Designing a minibinder for a peptidase C39-like protein

The target, a peptidase C39-like domain-containing protein from Chloroflexota: MPRHLLVPYYRQNKPGYCLAACAQMVLAYSGTFRNQEELAVQLGVQPYLGAPARNIHRLAESTNQVITESGALETLGEWLNNDVPVIAFVQAGELPYWRGQQLQHAVVIVGIDQETVWILDPDTGLEPVSVGLDDFMLAWSELDNLCAIIT

The starting binder, 70 residues long: MEARLREVLDRILERRPFAESAYTSVAELAKIRYKERGLSFEEAKSIIEDLFKKYGLKKLEEVLDYVERN

The predicted pose of the binder on its target:
């Protein structure tokens, strides 16, 4: 079985909270436990509308960094091999279990191989979800391969 | 395998044909599928050539070099 990071799962509190939930999950993995509503306020989340991906930088503190980039599969693998989960920004409609419903969405990548990407999707309430690499690449490319790291 | 790869790469390029991230995704995915013995290099090259011509793209040689490399 492919190895993946054991990131704590948190479902989004409301529609539009996917970024806040993803931040909550990756922060918890690193030992920082924050309330999702507090994160949503800091990120400027508007219920049902969400927040721009760039607002993830509002979580930067003097003791941590927030990095965003247009990534590559190799880069995702490198982060995961170093035990760093990655927030990916995707068009949810390309993920099969979304059944074509279009939404600019955030998920946490916890594992990847040449066929499969394992993600925590804050919308589903189910963890982890496996997605075919081709489908993930379609979803991710629609948002310019944008990903975020909170270290 | 060849038809599926062409379809996926076409959809990636259709959305952002001039974005650096699209070139990266095309090169990486094509390399993975070629290396898995599903396609010969010539088959992967043909797909990439067709798509770059379709969208009027540059960097063909750079992408093909990446796909061929170990």
């Amino acid at each position: 079985m492919p190895r993946h990071l054991l990131v704590p799962y948190y479902r989004q509190n409301k529609p539009g909270y996917c970024l806040a939930a993803c931040a909550q999950m990756v922060l918890a993995y690193s030992g920082t436990f924050r309330n999702q509503e507090e994160l949503a306020v800091q990120l400027g989340v508007q219920p049902y509308l969400g927040a721009p991906a760039r607002n993830i930088h509002r979580l930067a503190e003097s003791t941590n960094q927030v990095i965003t980039e247009s990534g590559a599969l190799e880069t995702l693998g490198e982060w995961l091999n170093n035990d760093v989960p990655v927030i990916a920004f995707v068009q949810a409609g390309e993920l099969p279990y979304w059944r074509g419903q279009q939404l600019q969405h955030a998920v946490v990548i916890v594992g990847i191989d040449q066929e499969t990407v394992w993600i925590l999707d804050p919308d589903t309430g189910l963890e982890p979800v496996s997605v075919g690499l081709d489908d993930f690449m379609l979803a991710w490319s629609e948002l310019d391969n944008l990903c975020a790291i909170i270290t | 395998m060849e038809a599926r790869l062409r379809e996926v790469l076409d959809r990636i390029l259709e959305r952002r044909p001039f974005a650096e991230s699209a070139y990266t995704s095309v090169a990486e995915l094509a390399k993975i599928r070629y290396k898995e013995r599903g396609l010969s290099f010539e088959e992967a090259k043909s797909i990439i050539e067709d798509l770059f011509k379709k969208y009027g793209l540059k960097k063909l040689e750079e992408v093909l070099d990446y796909v061929e490399r170990n």

The site combines a target helix running through L133, D134, M137, L138, S141 and E142 with nearby A72, L73, E94, Q114, E115, D144 and N145. It is an acidic surface with hydrophobic patches, met by two binder helices and their connecting loop. All structures here are computer models, and every binding outcome is a prediction drawn from them. Mutations are always in the binder, and each round builds on the current lead, initially the starting design.

Round 1. Problem: The mutations are S to N at position 25 and I to R at position 32. S25 hydrogen-bonds to target N145, and I32 rests against target Q114. Can this variant out-bind the current lead? Solution: No, it is predicted to fall far short. No reliable complex emerges, and neither mutation can be singled out.

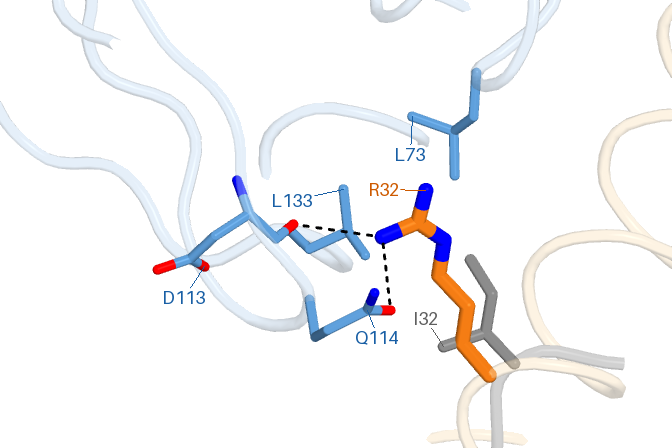
I to R at position 32 near target L73, Q114 and L133, with the old side chain gray, the new one orange and target residues blue. Throughout, dashed lines are the polar contacts of just the one model drawn; the text follows the consensus of the predictions, so the two can differ.

Round 2. Problem: S21 touches target D144 and N145, hydrogen-bonding to D144. E28 lies against target A72 and L73 and hydrogen-bonds to the backbone of L73 and E74. Is S to T at position 21 with E to N at position 28 a downgrade? Solution: Yes, a large predicted downgrade. The binder finds no convincing placement, and either change could be responsible.

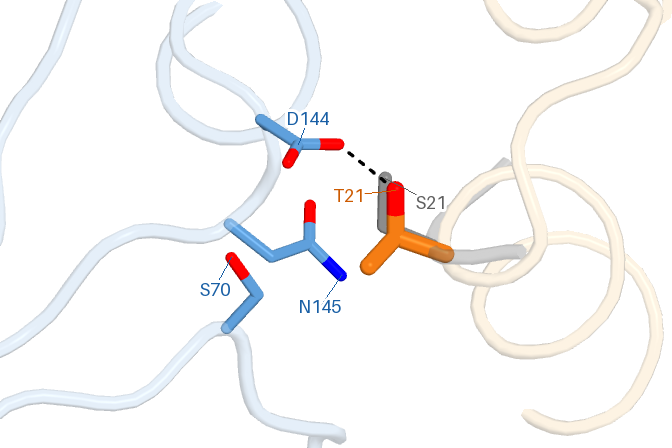
S to T at position 21, with target S70, D144 and N145.

Round 3. Problem: R11 forms a salt bridge with target E94 and touches L138, while I12 contacts target S141. Does R to K at position 11 with I to L at position 12 compromise binding? Solution: No, predicted binding matches the current lead, which stays. K11 keeps only L138, L12 settles against M137 and L138, and binder R33 gains a bridge to target E115. Gains and losses may cancel.

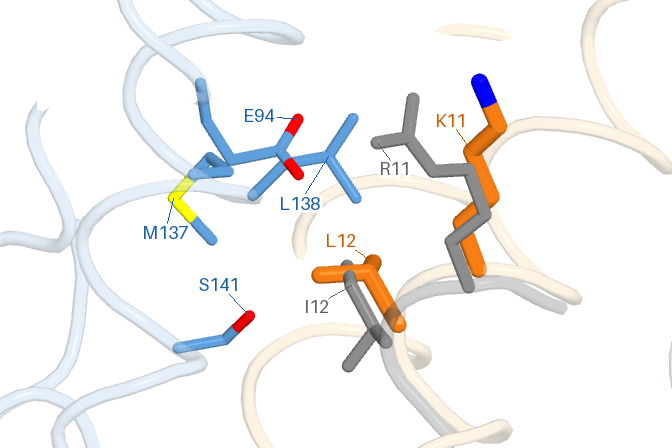
R to K at position 11 and I to L at position 12, with target E94, M137, L138 and S141.

Round 4. Problem: S25 hydrogen-bonds to target N145. Should we expect S to N at position 25, alone, to boost binding? Solution: No, expect little change, so it is not kept. N25 retains the bond and reaches target M137, and binder R37 pairs with target E115. This tolerance suggests that round 1's loss involved R32.

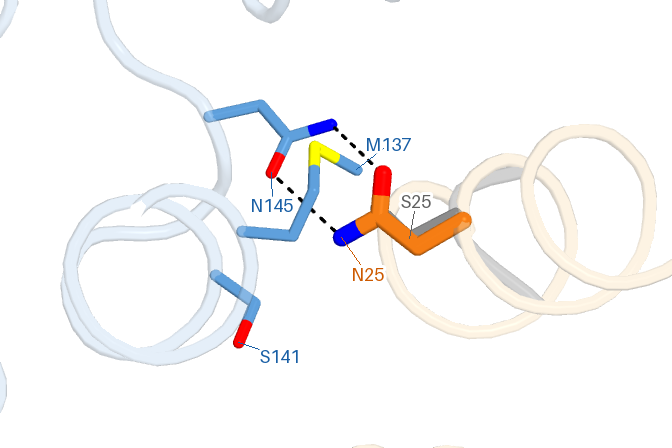
S to N at position 25, with target M137, S141 and N145.

Round 5. Problem: L29 only grazes target L133 and D134. If built, would a variant with L to T at position 29 beat the current lead? Solution: Probably not; it is predicted to be far weaker, with no dependable pose. Such light contacts do not explain this, though threonine is more polar and less suited to a helix.

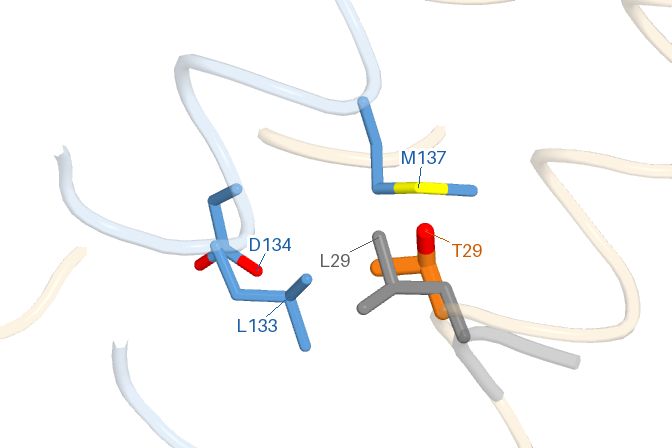
L to T at position 29, with target L133, D134 and M137.

Round 6. Problem: E36 sits near target E115, a like charge. Would E to Y at position 36 let the binder outcompete the current lead? Solution: No, it is predicted to lose badly, and its placement becomes uncertain. Removing a repulsion should help in principle, so the contacts leave this unexplained.

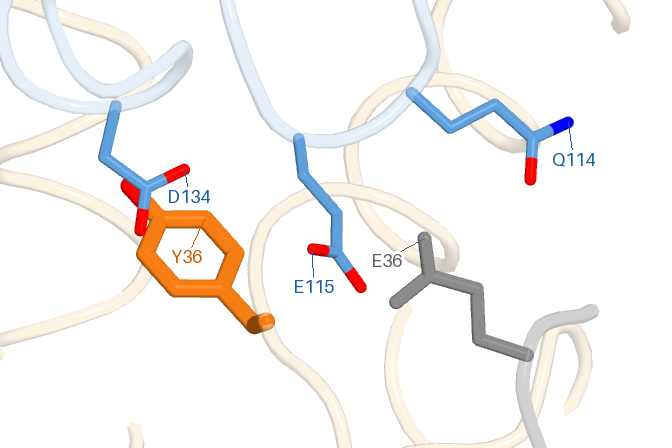
E to Y at position 36, overlaid on the earlier design's pose, with target Q114, E115 and D134.

Round 7. Problem: E28 contacts target A72 and L73 and bonds to the backbone of L73 and E74, despite E74's negative charge. Can E to D at position 28 give a tighter binder? Solution: No, it falls short in the prediction. D28 holds L73 but loses A72 and the E74 bond. The charge is unchanged, so reach probably matters.

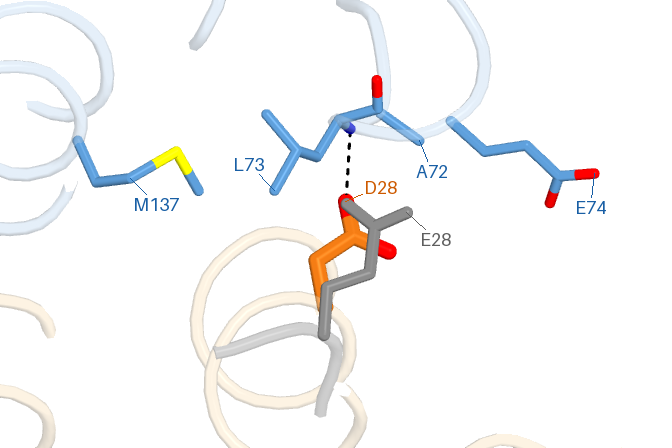
E to D at position 28, with target A72, L73, E74 and M137.

Round 8. Problem: R11 pairs with target E94 and leans on L138. Should R to Y at position 11 count as a downgrade? Solution: Yes, a predicted downgrade. Y11 touches both and hydrogen-bonds to E94, while binder I12 and L29 gain packing on target L138 and M137. That apparently cannot replace a positive charge on this acidic surface.

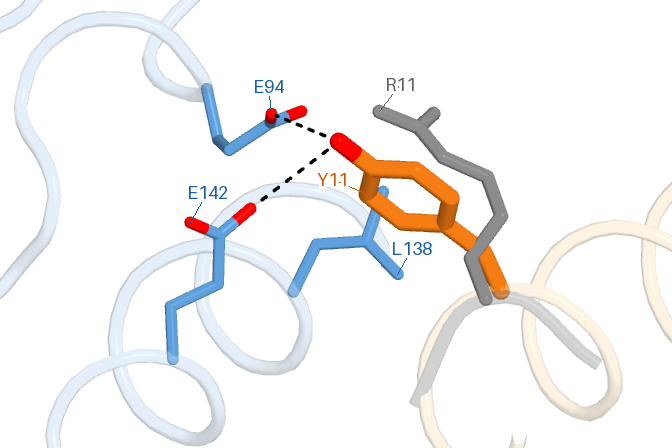
R to Y at position 11, with target E94, L138 and E142.

Round 9. Problem: S21 bonds to target D144 and touches N145; R37 has no lasting target contact. Does S to T at position 21 with R to Y at position 37 compromise binding? Solution: No, it is a predicted improvement and becomes the current lead. T21 keeps serine's contacts, and Y37 just brushes target D134. Binder R11 gains a bridge to target D135, and R15 and L29 pack against target L138 and M137, while I12 and R16 lose some packing. Credit cannot be divided, but T21's acceptance casts suspicion on N28 in round 2.

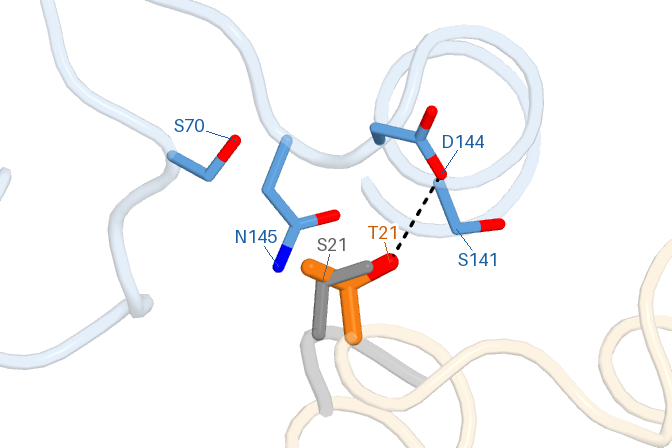
S to T at position 21, with target S70, S141, D144 and N145.

Round 10. Problem: E28 still bonds to the backbone of target L73 and E74, close to E74's charge. Should we expect E to R at position 28 to boost binding? Solution: No, expect a steep decline, with no credible complex. Arginine could complement E74, but it cannot accept hydrogen bonds from backbone amides, which is probably glutamate's job here.

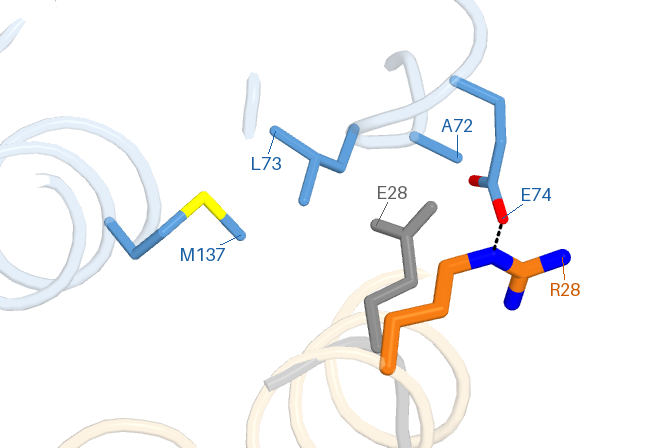
E to R at position 28, with target A72, L73, E74 and M137.

Round 11. Problem: S25 bonds to target N145 in a binder now carrying T21 and Y37. Would S to N at position 25 beat this current lead? Solution: Most likely, yes, by the prediction, and it is carried forward. N25 touches M137 and bonds to both N145 and S141, though binder T24 leaves target A72. The S141 bond, absent in round 4, may explain the different outcome.

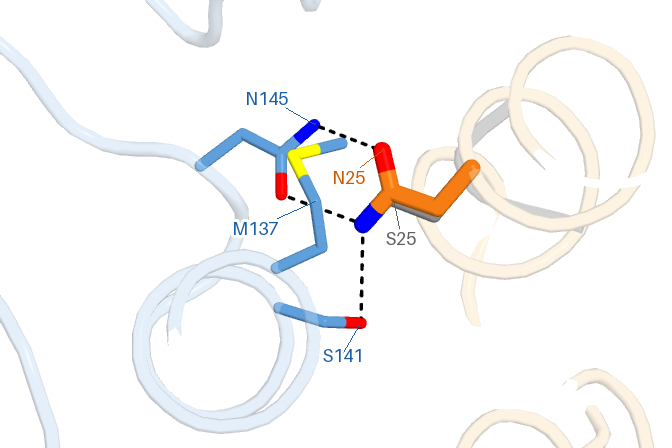
S to N at position 25, with target M137, S141 and N145.

Round 12. Problem: R15 forms salt bridges with target E94 and E142 and lies against L138 and E142. Would R to K at position 15 outcompete the current lead? Solution: Plausibly not; they look evenly matched in the models, so R15 stays. K15 bridges to E94 and touches E142, and binder I12 gains target M137. A long, positive side chain seems sufficient.

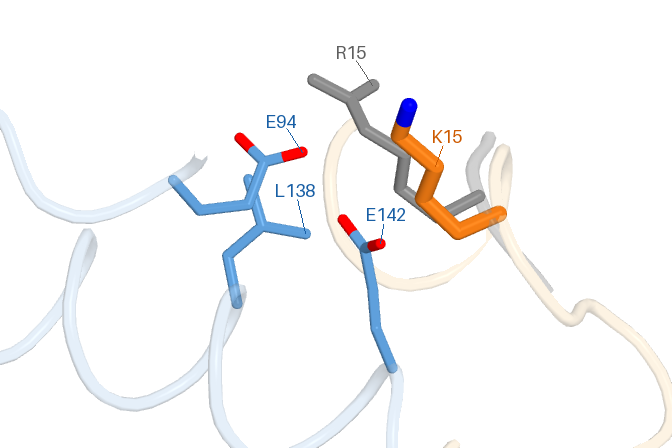
R to K at position 15, with target E94, L138 and E142.

Round 13. Problem: R11 now pairs with target D135 and touches L138. Can a variant with R to Y at position 11 out-bind the current lead? Solution: No, it is predicted to fall far short. Y11 keeps only L138. Binder T24 regains target A72, but V8 loses target D134, and R16 and N25 lose their bonds to target S141. As in round 8, the missing charge is a likely cause.

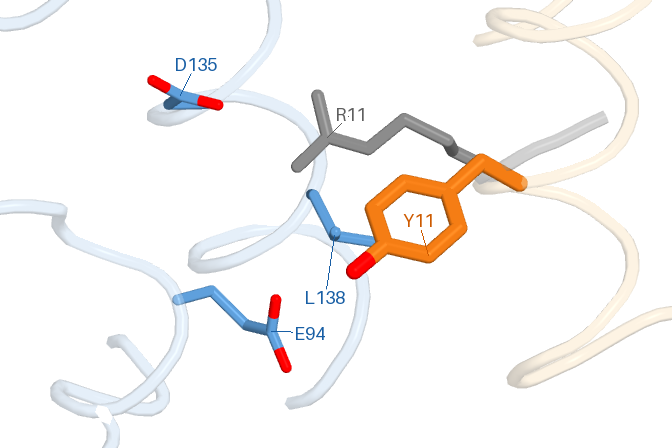
R to Y at position 11, with target E94, D135 and L138.

Round 14. Problem: N25 touches target M137 and bonds to S141 and N145; L29 rests on target L133 and M137. Is N to D at position 25 with L to I at position 29 a downgrade? Solution: Yes, a large one in the prediction. D25 loses S141, I29 loses M137, and binder I12 and R15 leave target L138. Extra negative charge or poorer hydrophobic fit could each contribute.

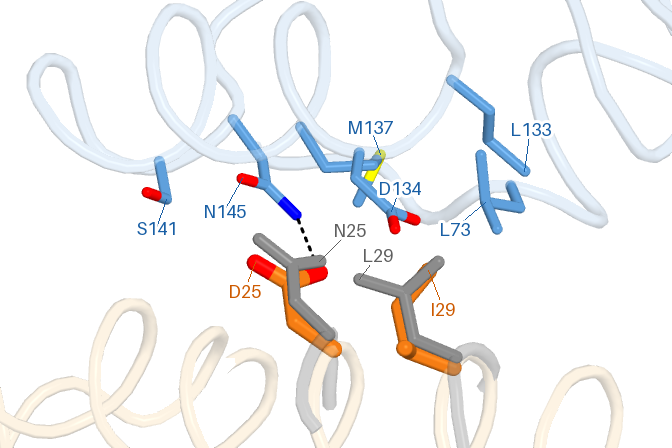
N to D at position 25 and L to I at position 29, with target L133, M137, S141 and N145.

Round 15. Problem: R11 contacts target D135 and L138. R33 bridges to target E115 and D134 and bonds to Q114's backbone. Does R to N at position 11 with R to K at position 33 compromise binding? Solution: Yes, predicted binding suffers greatly. Both new residues merely skim the target, and binder R16 and N25 lose their bonds to target S141. The lost salt bridges may be responsible, but neither mutation is isolated.

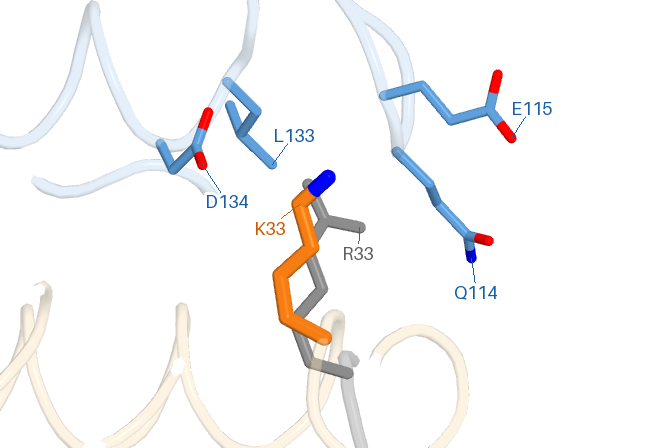
R to K at position 33, with target Q114, E115, L133 and D134.

Round 16. Problem: R33 engages target Q114, E115 and D134. Should we expect R to Y at position 33 to boost binding? Solution: Yes, a boost is predicted, giving a new current lead. Y33 lies against D134 and hydrogen-bonds to it. Binder R4 gains bridges to target D134 and D135, while R11 releases D135; V8 gains target L138 as I12 and R15 leave it. The ring may supply packing while R4 takes over the charge pairing.

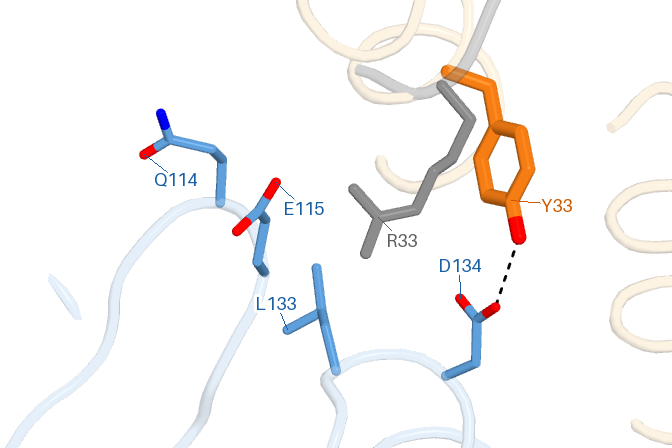
R to Y at position 33, with target Q114, E115, L133 and D134.

Round 17. Problem: N25 touches target M137 and bonds to N145. If built, would a variant with N to Y at position 25 beat the current lead? Solution: Probably not; it is predicted to be much weaker, with no trustworthy pose. Tyrosine may be too large for a space that accepts serine and asparagine.

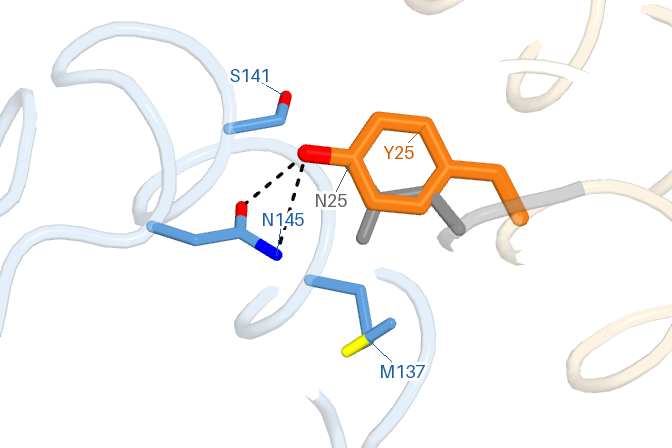
N to Y at position 25, with target M137, S141 and N145.

The best design comes from round 16 and carries T21, N25, Y33 and Y37. It has a confidently modelled interface and is predicted to bind far better than the start.

Its sequence: MEARLREVLDRILERRPFAETAYTNVAELAKIYYKEYGLSFEEAKSIIEDLFKKYGLKKLEEVLDYVERN

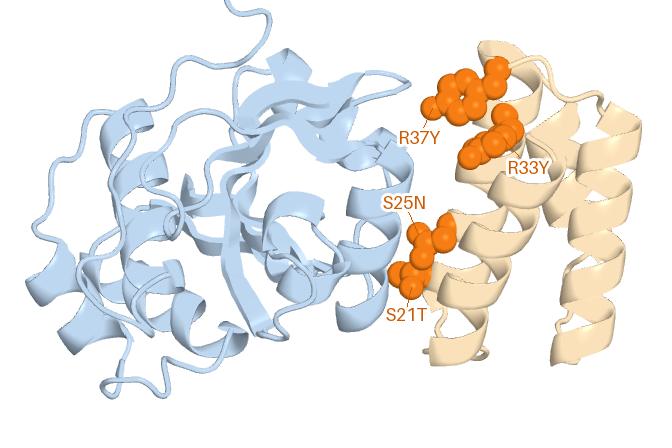
The final complex, with the target pale blue, the binder pale orange and side chains that differ from the start as orange spheres.

The predictions favor positive charge on the binder's first helix and loop: R4 at target D134 and D135, R11 at E94, R15 at E142 and R16 at D144. Lysine appears acceptable at 15, and at 11 alongside L12. Binder V8 and L29 cover the hydrophobic patch of target L138, L133 and M137, with I32 also on L133.

On the second helix, they favor compact polar residues, T21 and N25, against target D144 and N145, and a full-length glutamate at 28 for the backbone of target L73 and E74. Tyrosine suits 33, against target D134. Y37 ends up bonded to target Q114's backbone, although its own benefit is not isolated.

They argue against tyrosine at binder positions 11, 25 and 36, threonine at 29, and shortening or reversing the charge of E28. R32, N28, D25 with I29, and N11 with K33 are also suspect, though each is seen only in a paired change.